The target was a toxin from Gammaproteobacteria, or possibly one domain of it. Its binding site centered on one face of a helix, together with a short stretch of strand and neighboring loops, and the binder was a nanobody of 123 residues. All structures and binding effects described here were computed, not measured.

Target sequence: MASYQLRELARADLAAIWRYTAKHWGQRQADCYLRDLHHACVELADNPYLGRTRDEVKCGYRSLPQGRHVIFYLITASGVEIIGFPHQSEDVIGHFETDLP

Starting nanobody sequence: QVQLQESGGGLVQAGSSLRLACAATGSVSSIYSMGWYRQAPGKQRGMVAIIRSNGSIFYADSVKGRFTISRDNAKNTVYLQMNSLKPEDTATYYCHAYRLIDTILYVKPINYWGQGTQVTVSS

A model of the two together, with the target as the first chain:
């Protein structure tokens, strides 16, 4: 069964998204929003070519919009590795600064 | 426990249109997404168009602007309108349904595939 793995930045992004969403719209909405992100990641692991290529950010990167965020990921032998969840309006290169050469 | 019935393939000339249909029956309430994949001989199966139950739609770059996916929720049927067909679109087109069974601790994905319908575009 294909699976997804979260990079440390992606885990931090999820925590920040939950806190922001909970503060502004409540815990129920935050839980639902993260569940939707999880479902999208599960689908990506099974269907890695669903997202667009983003080689302009870094070779091999792909992205898929989800809600107000964008899932960035790499295809792996066992599924996908989730790099991060930048906001749709965010500077992508700035968001991934620590993961770029 | 989802059954998929495809229809609408055929042989057409470049520039023509075709419309594919795929009806889902069975445990349809837990379908997360439906759509179309295609596979040409010697190629990997690739995504063409996907529509999620929440209405989100995704297209492969090669078909964007030419193909349109739509869904009839009452019939649990998805349609793929394929306009301005090119020889490169020649493939077996497979309906796909992606069912998610969500438990508190994990999500169980189940993939369902149709039998495939041939689309051949001659130059």
């Amino acid at each position: 069964m294909a699976s997804y793995q979260l990079r440390e930045l992606a885990r931090a992004d999820l925590a920040a998204i939950w806190r922001y969403t909970a503060k502004h719209w409540g815990q129920r909405q935050a839980d639902c929003y993260l569940r939707d992100l999880h479902h999208a990641c599960v689908e990506l692991a099974d269907n890695p070519y669903l997202g667009r290529t983003r080689d302009e950010v870094k070779c091999g990167y792909r992205s898929l919009p989800q809600g107000r965020h964008v899932i960035f990921y790499l295809i792996t032998a066992s599924g996908v590795e989730i790099i991060g969840f930048p906001h749709q309006s965010e500077d992508v290169i700035g968001h991934f600064e620590t993961d770029l050469p | 426990q989802v059954q998929l019935q495809e229809s609408g393939g055929g042989l057409v000339q470049a520039g023509s249109s075709l419309r594919l249909a795929c009806a889902a029956t069975g445990s349809v309430s837990s379908i997360y997404s439906m759509g179309w994949y295609r596979q040409a001989p010697g190629k990997q199966r690739g995504m063409v168009a996907i529509i999620r139950s929440n209405g989100s739609i995704f297209y492969a770059d090669s078909v964007k602007g030419r193909f349109t996916i739509s869904r009839d929720n009452a019939k649990n049927t998805v349609y793929l309108q394929m306009n301005s067909l090119k020889p490169e679109d020649t493939a077996t087109y497979y309906c796909h349904a992606y069912r998610l069974i969500d438990t508190i601790l994990y999500v169980k994905p189940i993939n369902y595939w149709g039998q495939g319908t041939q689309v051949t575009v001659s130059s």

Residues are numbered sequentially along each chain, not by an antibody scheme. The target's helix presented Arg35, His38, His39, Val42, Glu43 and Asp46. Asn47 and Leu50 followed in a loop, and Leu64, Pro65 and Gln66 lay on the strand. The nanobody met this surface with all three CDR loops and part of its framework. Each candidate carried replacements in the nanobody and was compared with the reference, meaning the best design up to that point, initially the starting sequence.

Tyr32Asp, in CDR1, was predicted to be damaging. The tyrosine had packed against the target's His39 and Glu43, and with aspartate the model could not place the nanobody reliably. Aspartate offers little packing surface and would bring a negative charge near Glu43, either of which could account for the result.

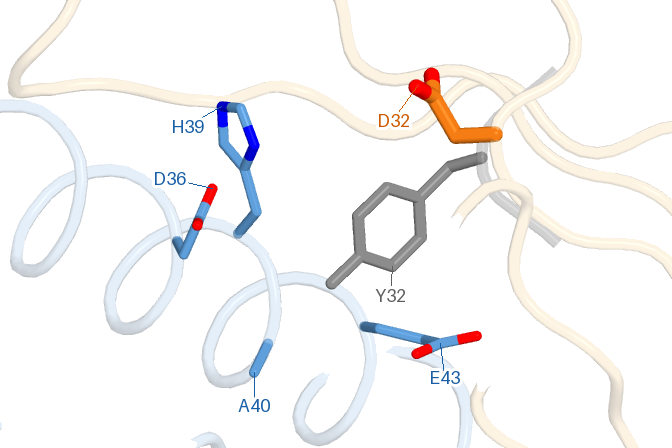
Tyr32Asp laid onto the reference pose, with the old side chain in gray, the new one in orange, and target residues Asp36, His39, Ala40 and Glu43 in blue. Here and below, any dashes link polar atoms that lie close in one sampled model; the text counts only contacts that most of the models share.

With Leu100Arg, in CDR3, predicted affinity fell. Leucine had rested against the target's His39, whereas the arginine candidate had no dependable binding mode. A compact nonpolar side chain can cover a histidine ring cheaply, while arginine probably paid a price for bringing its charge out of water.

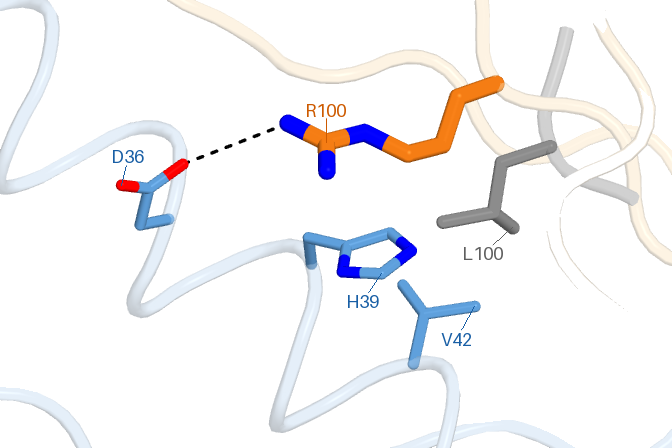
Leu100Arg beside target residues Asp36, His39 and Val42.

Tyr98Thr, also in CDR3, was predicted to weaken binding. The tyrosine had packed against the target's Glu43 and Asp46 and hydrogen-bonded to Asp46 and the backbone of Val42. The threonine candidate's placement was uncertain. This short, branched side chain may simply have been unable to reach the helix.

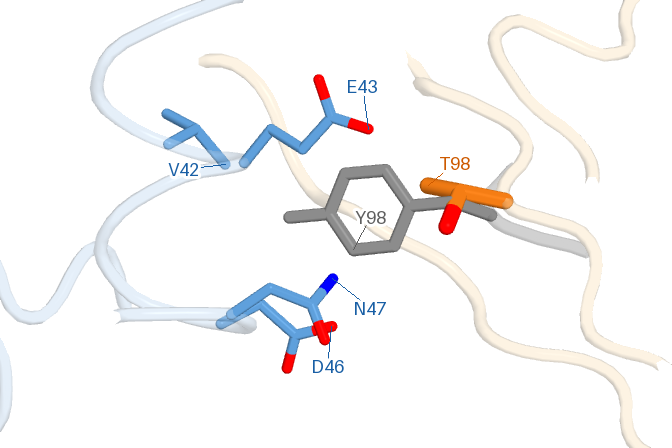
Tyr98Thr with Val42, Glu43, Asp46 and Asn47 of the target.

Leu100Pro made the nanobody less likely to bind, by the model. No trustworthy complex emerged to show what became of leucine's contact with the target's His39. Proline has less reach and constrains the backbone, so it may have both uncovered the histidine and distorted CDR3.

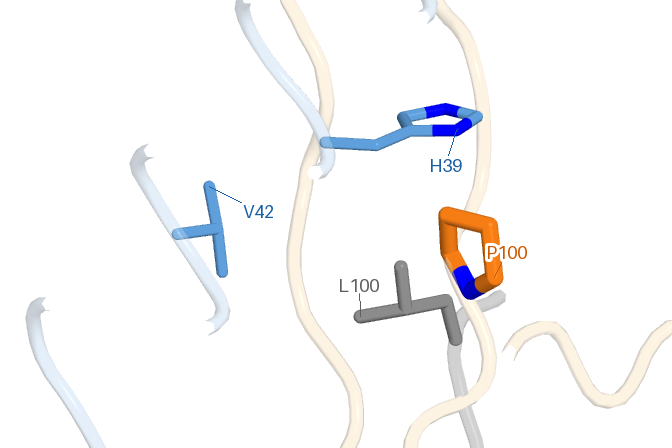
Leu100Pro near the target's His39 and Val42.

Predicted affinity decreased with Arg52Thr/Pro109Ile. In CDR2, Arg52 had formed a salt bridge with the target's Glu43 and a hydrogen bond with Gln66. In CDR3, Pro109 had packed on the target's Met1 and Val42. The candidate could not be docked with confidence. Losing the charge pair was a plausible cause, but so was losing proline's hold on the loop shape, and the effects could not be separated.

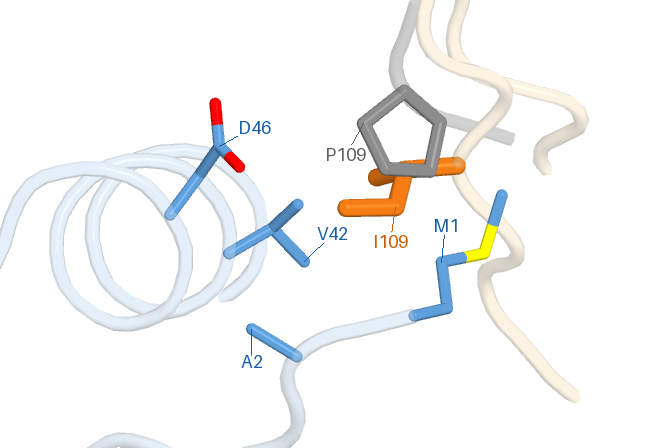
The Pro109Ile replacement with target residues Met1, Ala2, Val42 and Asp46.

Tyr98Arg was predicted to be damaging. Putting a positive charge where tyrosine had lain against the target's Glu43 and Asp46 looked reasonable on paper, yet the model settled on no reliable arrangement. The position may have needed mainly nonpolar packing, with no room for arginine's charged tip to pair well. Nearby acids alone did not make a good site for a base.

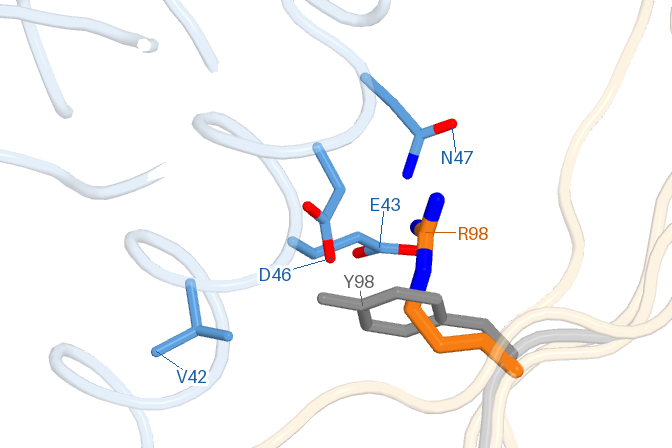
Tyr98Arg superimposed on the reference pose, with target residues Val42, Glu43, Asp46 and Asn47.

For Phe58Met, in CDR2, predicted affinity fell. The phenyl ring had sat on a hydrophobic patch formed by the target's Leu50, Leu64 and Pro65, and methionine left the binding mode unresolved. Although also nonpolar, a narrow, flexible chain probably covered this patch less well than a broad, rigid ring.

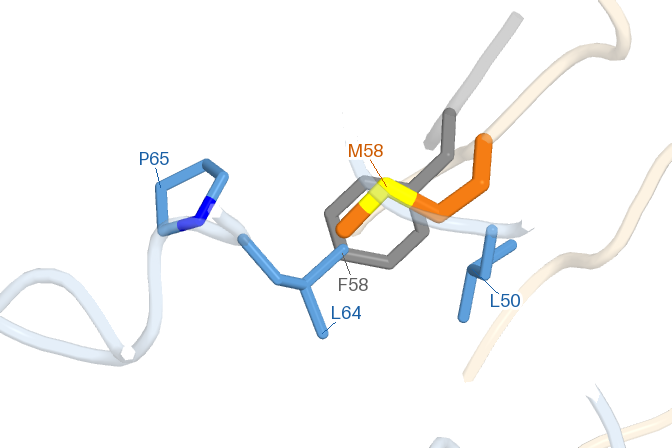
Phe58Met at the target's Leu50, Leu64 and Pro65.

The Tyr32Leu candidate was less likely to bind, according to the model. Tyrosine's packing on the target's His39 and Glu43 gave way to an ill-defined complex. Because leucine is neutral, charge repulsion could not explain both this result and that of aspartate. The shared loss of the large, flat tyrosine side chain was the simpler inference.

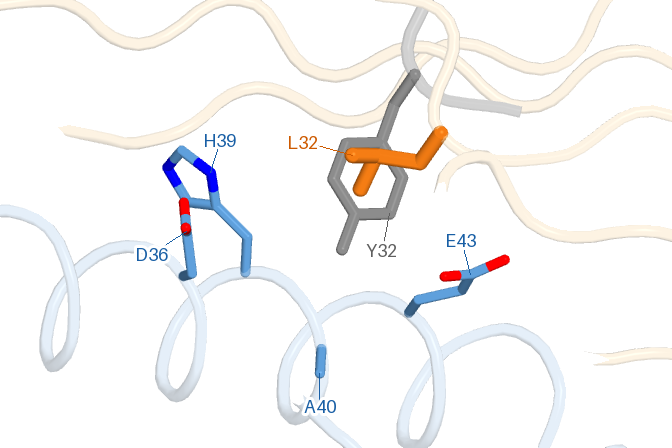
Tyr32Leu with Asp36, His39, Ala40 and Glu43 of the target.

Asp102His, in CDR3, was predicted to weaken binding. Aspartate had made a salt bridge with the target's Arg35 and a hydrogen bond with His39, while the histidine candidate found no convincing position. Histidine is bulkier and lacks the negative charge, so it probably complemented this basic end of the site poorly.

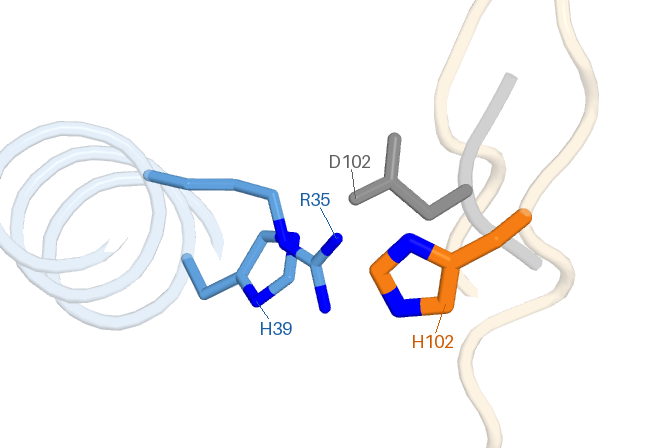
Asp102His overlaid on the reference pose, near target residues Arg35 and His39.

Tyr98Met was predicted to be advantageous. Methionine kept the packing against the target's Glu43 and Asp46 but gave up tyrosine's hydrogen bonds, and the nanobody's Asn111 gained a hydrogen bond to Asp46. Those tyrosine bonds were thus dispensable. Longer than threonine, uncharged unlike arginine and slimmer than tyrosine, methionine may have filled the space while letting a neighbor reach the acid. This candidate became the reference.

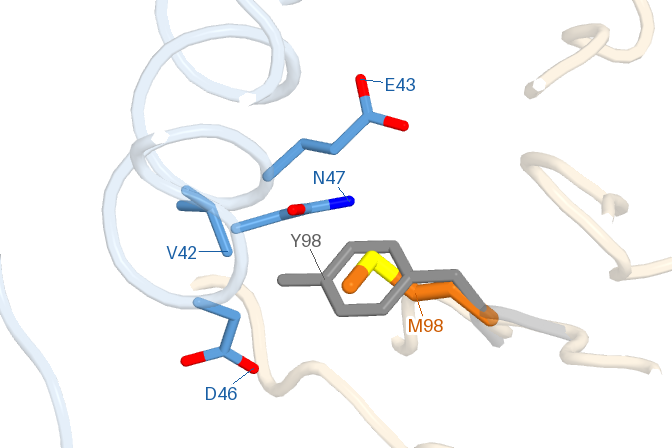
Tyr98Met beside target residues Val42, Glu43, Asp46 and Asn47.

With Val107Thr, in CDR3, predicted affinity rose. In the Met98 reference, valine had packed on the target's His38, His39 and Val42. Threonine still packed on His38 and Val42 and added a hydrogen bond to His38. It no longer packed on His39, but the nanobody's Asp102 now did. Threonine has nearly valine's shape, with a hydroxyl in place of a methyl group, so it probably supplied a polar partner for the histidine without spoiling the fit. The replacement was carried forward with Met98.

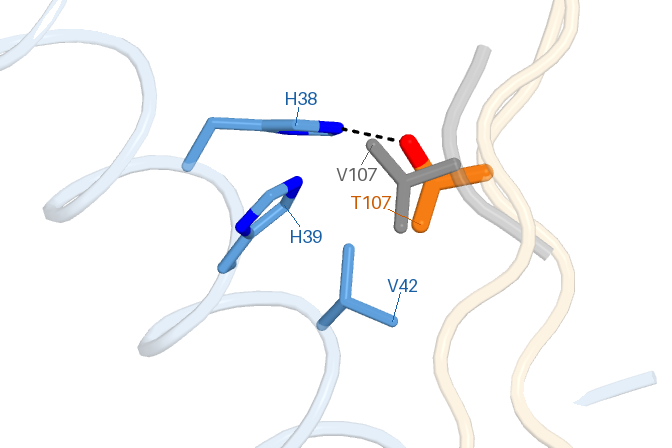
Val107Thr with the target's His38, His39 and Val42.

Tyr106Phe, in CDR3, was predicted to be tolerated, with essentially no change in binding. Neither ring made a persistent contact with the target, consistent with a hydroxyl that contributed little to the interface. The reference kept its tyrosine.

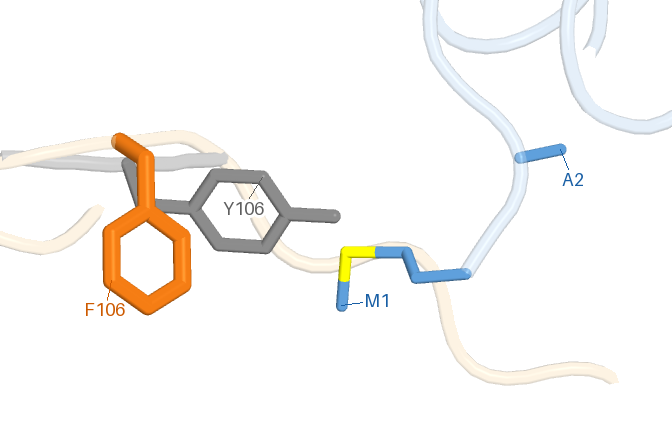
Tyr106Phe, shown with target residues Met1 and Ala2.

Predicted affinity dropped sharply with Arg52Val. Valine could reproduce neither the salt bridge to the target's Glu43 nor the hydrogen bond to Gln66, and the model produced no credible complex. Made on its own, this replacement pointed to the nanobody's arginine as an anchor linking the target's helix and strand.

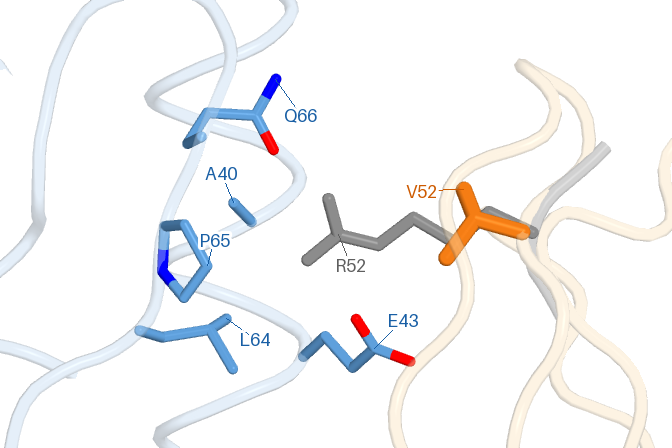
Arg52Val laid onto the reference pose, with target residues Ala40, Glu43, Leu64, Pro65 and Gln66.

Arg52His was predicted to be severely damaging. The arginine's links to the target's Glu43 and Gln66 were again replaced by an uncertain binding mode. Histidine can form hydrogen bonds, but it is shorter and mostly uncharged at neutral pH. Polarity alone appeared insufficient at a position that probably needed both reach and positive charge.

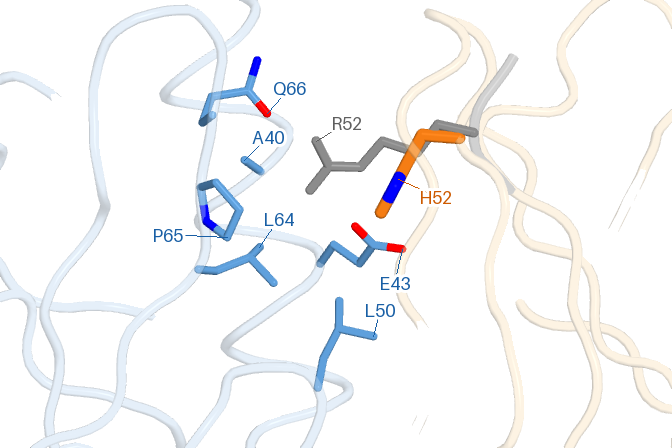
Arg52His superimposed on the reference pose, among the target's Ala40, Glu43, Leu50, Leu64, Pro65 and Gln66.

Leu100Tyr/Thr107Leu made the nanobody far less likely to bind, by the model. Leu100 had packed on the target's His39, while Thr107 had hydrogen-bonded to His38 and packed on His38 and Val42. The candidate could not be positioned reliably. Enlarging both side chains may have crowded CDR3 against the helix, and the threonine hydroxyl was gone too, but neither replacement could be blamed individually.

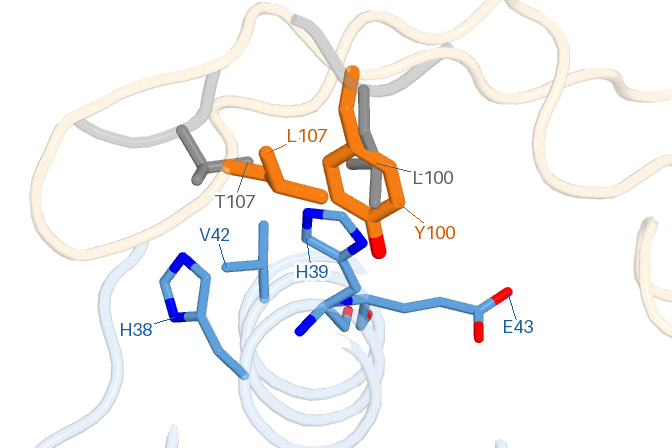
Leu100Tyr/Thr107Leu overlaid on the reference pose, with target residues His38, His39, Val42 and Glu43.

Arg99Ile/Ile101Val, in CDR3, was predicted to strengthen binding. Neither position touched the target consistently before or after, so contacts did not explain the gain. An effect on the shape of the loop carrying Met98, Leu100 and Asp102 was possible but unproven. Both replacements entered the reference, with their separate contributions unknown.

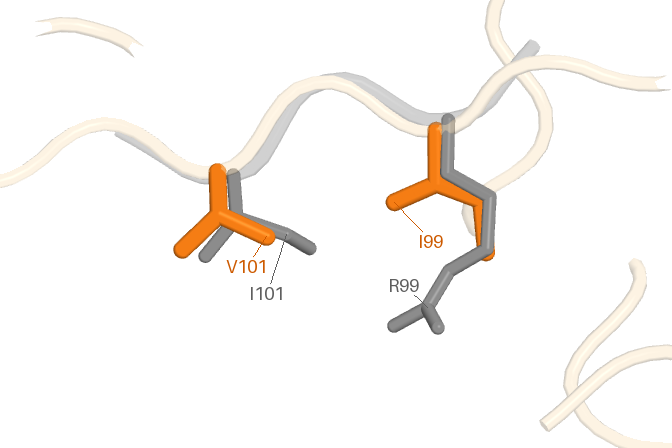
Arg99Ile/Ile101Val, with no target residue close enough to be drawn.

Predicted affinity increased with Asn111Lys, in CDR3. Asparagine had hydrogen-bonded to the target's Asp46, whereas lysine both packed against that residue and formed a salt bridge with it. The nanobody's Pro109 lost its own packing on Asp46, apparently an affordable cost. In contrast to Tyr98Arg, this replacement put a positive charge where a polar side chain already reached the acid, which may be why it suited the site. Lys111 was retained in the reference.

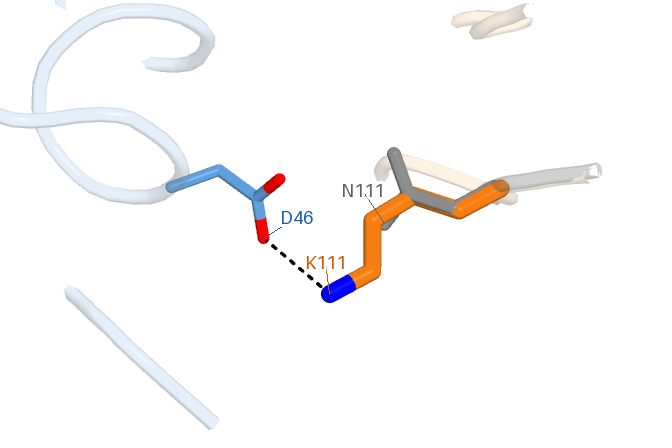
Asn111Lys next to the target's Asp46.

Phe58Ser/Thr107Ile was predicted to weaken binding greatly. Serine still touched the target's Leu50 and hydrogen-bonded to its backbone, but lost phenylalanine's contact with Leu64 and Pro65. Isoleucine packed on the target's His38, His39 and Val42 without threonine's hydrogen bond. Elsewhere, the nanobody's Arg52 gained packing on Glu43 and Leu64, while its Ser33 lost a hydrogen bond to Glu43. The new contacts evidently did not compensate. Uncovering the hydrophobic patch and removing the partner of His38 were both plausible causes, each in line with an earlier single replacement, but their shares were unknown. The reference was unchanged.

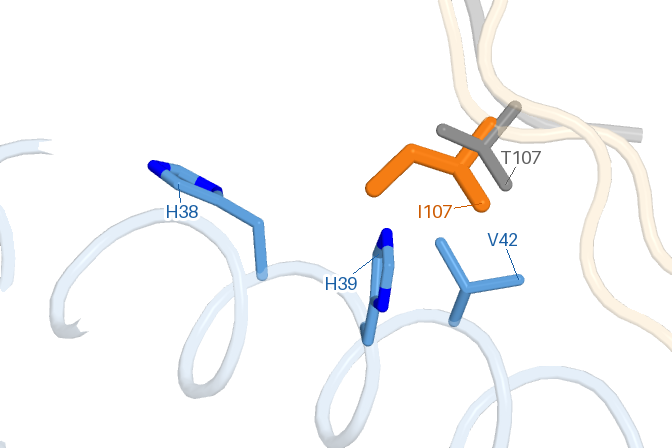
The Thr107Ile replacement with target residues His38, His39 and Val42.

The best design overall was therefore Tyr98Met/Arg99Ile/Ile101Val/Val107Thr/Asn111Lys, with every retained replacement in CDR3. It was predicted to be far more likely to bind than the starting nanobody, and its interface was modelled with confidence.

Final nanobody sequence: QVQLQESGGGLVQAGSSLRLACAATGSVSSIYSMGWYRQAPGKQRGMVAIIRSNGSIFYADSVKGRFTISRDNAKNTVYLQMNSLKPEDTATYYCHAMILVDTILYTKPIKYWGQGTQVTVSS

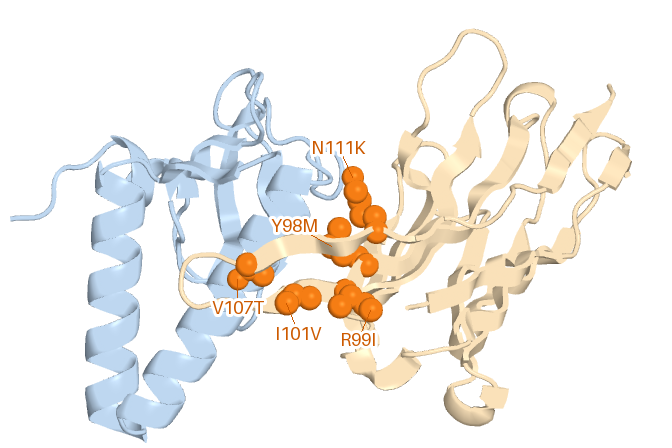
The whole final complex, with the target in pale blue, the nanobody in pale orange, and side chains that differ from the start as orange spheres.

Against this target, the predictions favored a long, positively charged arginine at nanobody position 52, joining the target's Glu43 and Gln66, and aromatic rings at positions 32 and 58. Tyr32 covered the target's His39 and Glu43, and Phe58 covered its Leu50, Leu64 and Pro65. Around them, the nanobody's Ser33 and Tyr37 hydrogen-bonded to the target's Glu43 and Asn47, respectively, and its Met47 and Ile50 packed on Leu50, although none of these supporting positions was varied.

Along the helix, the predictions favored a flexible, nonpolar methionine at nanobody position 98, leucine at 100 against the target's His39, a small hydroxyl-bearing threonine at 107 for His38, and lysine at 111 to pair with Asp46. Aspartate was preferred to histidine at 102, where the final model retained contact with the target's His39 but not the initial salt bridge to Arg35. The nanobody's Pro109 remained against Val42, and Ile99 and Val101 were favored as a pair without steady target contacts. The changes to avoid, by the model, were shortening or neutralizing the nanobody's Arg52, removing the rings at 32 and 58, placing threonine or arginine at 98 or arginine or proline at 100, and enlarging 100 and 107 together.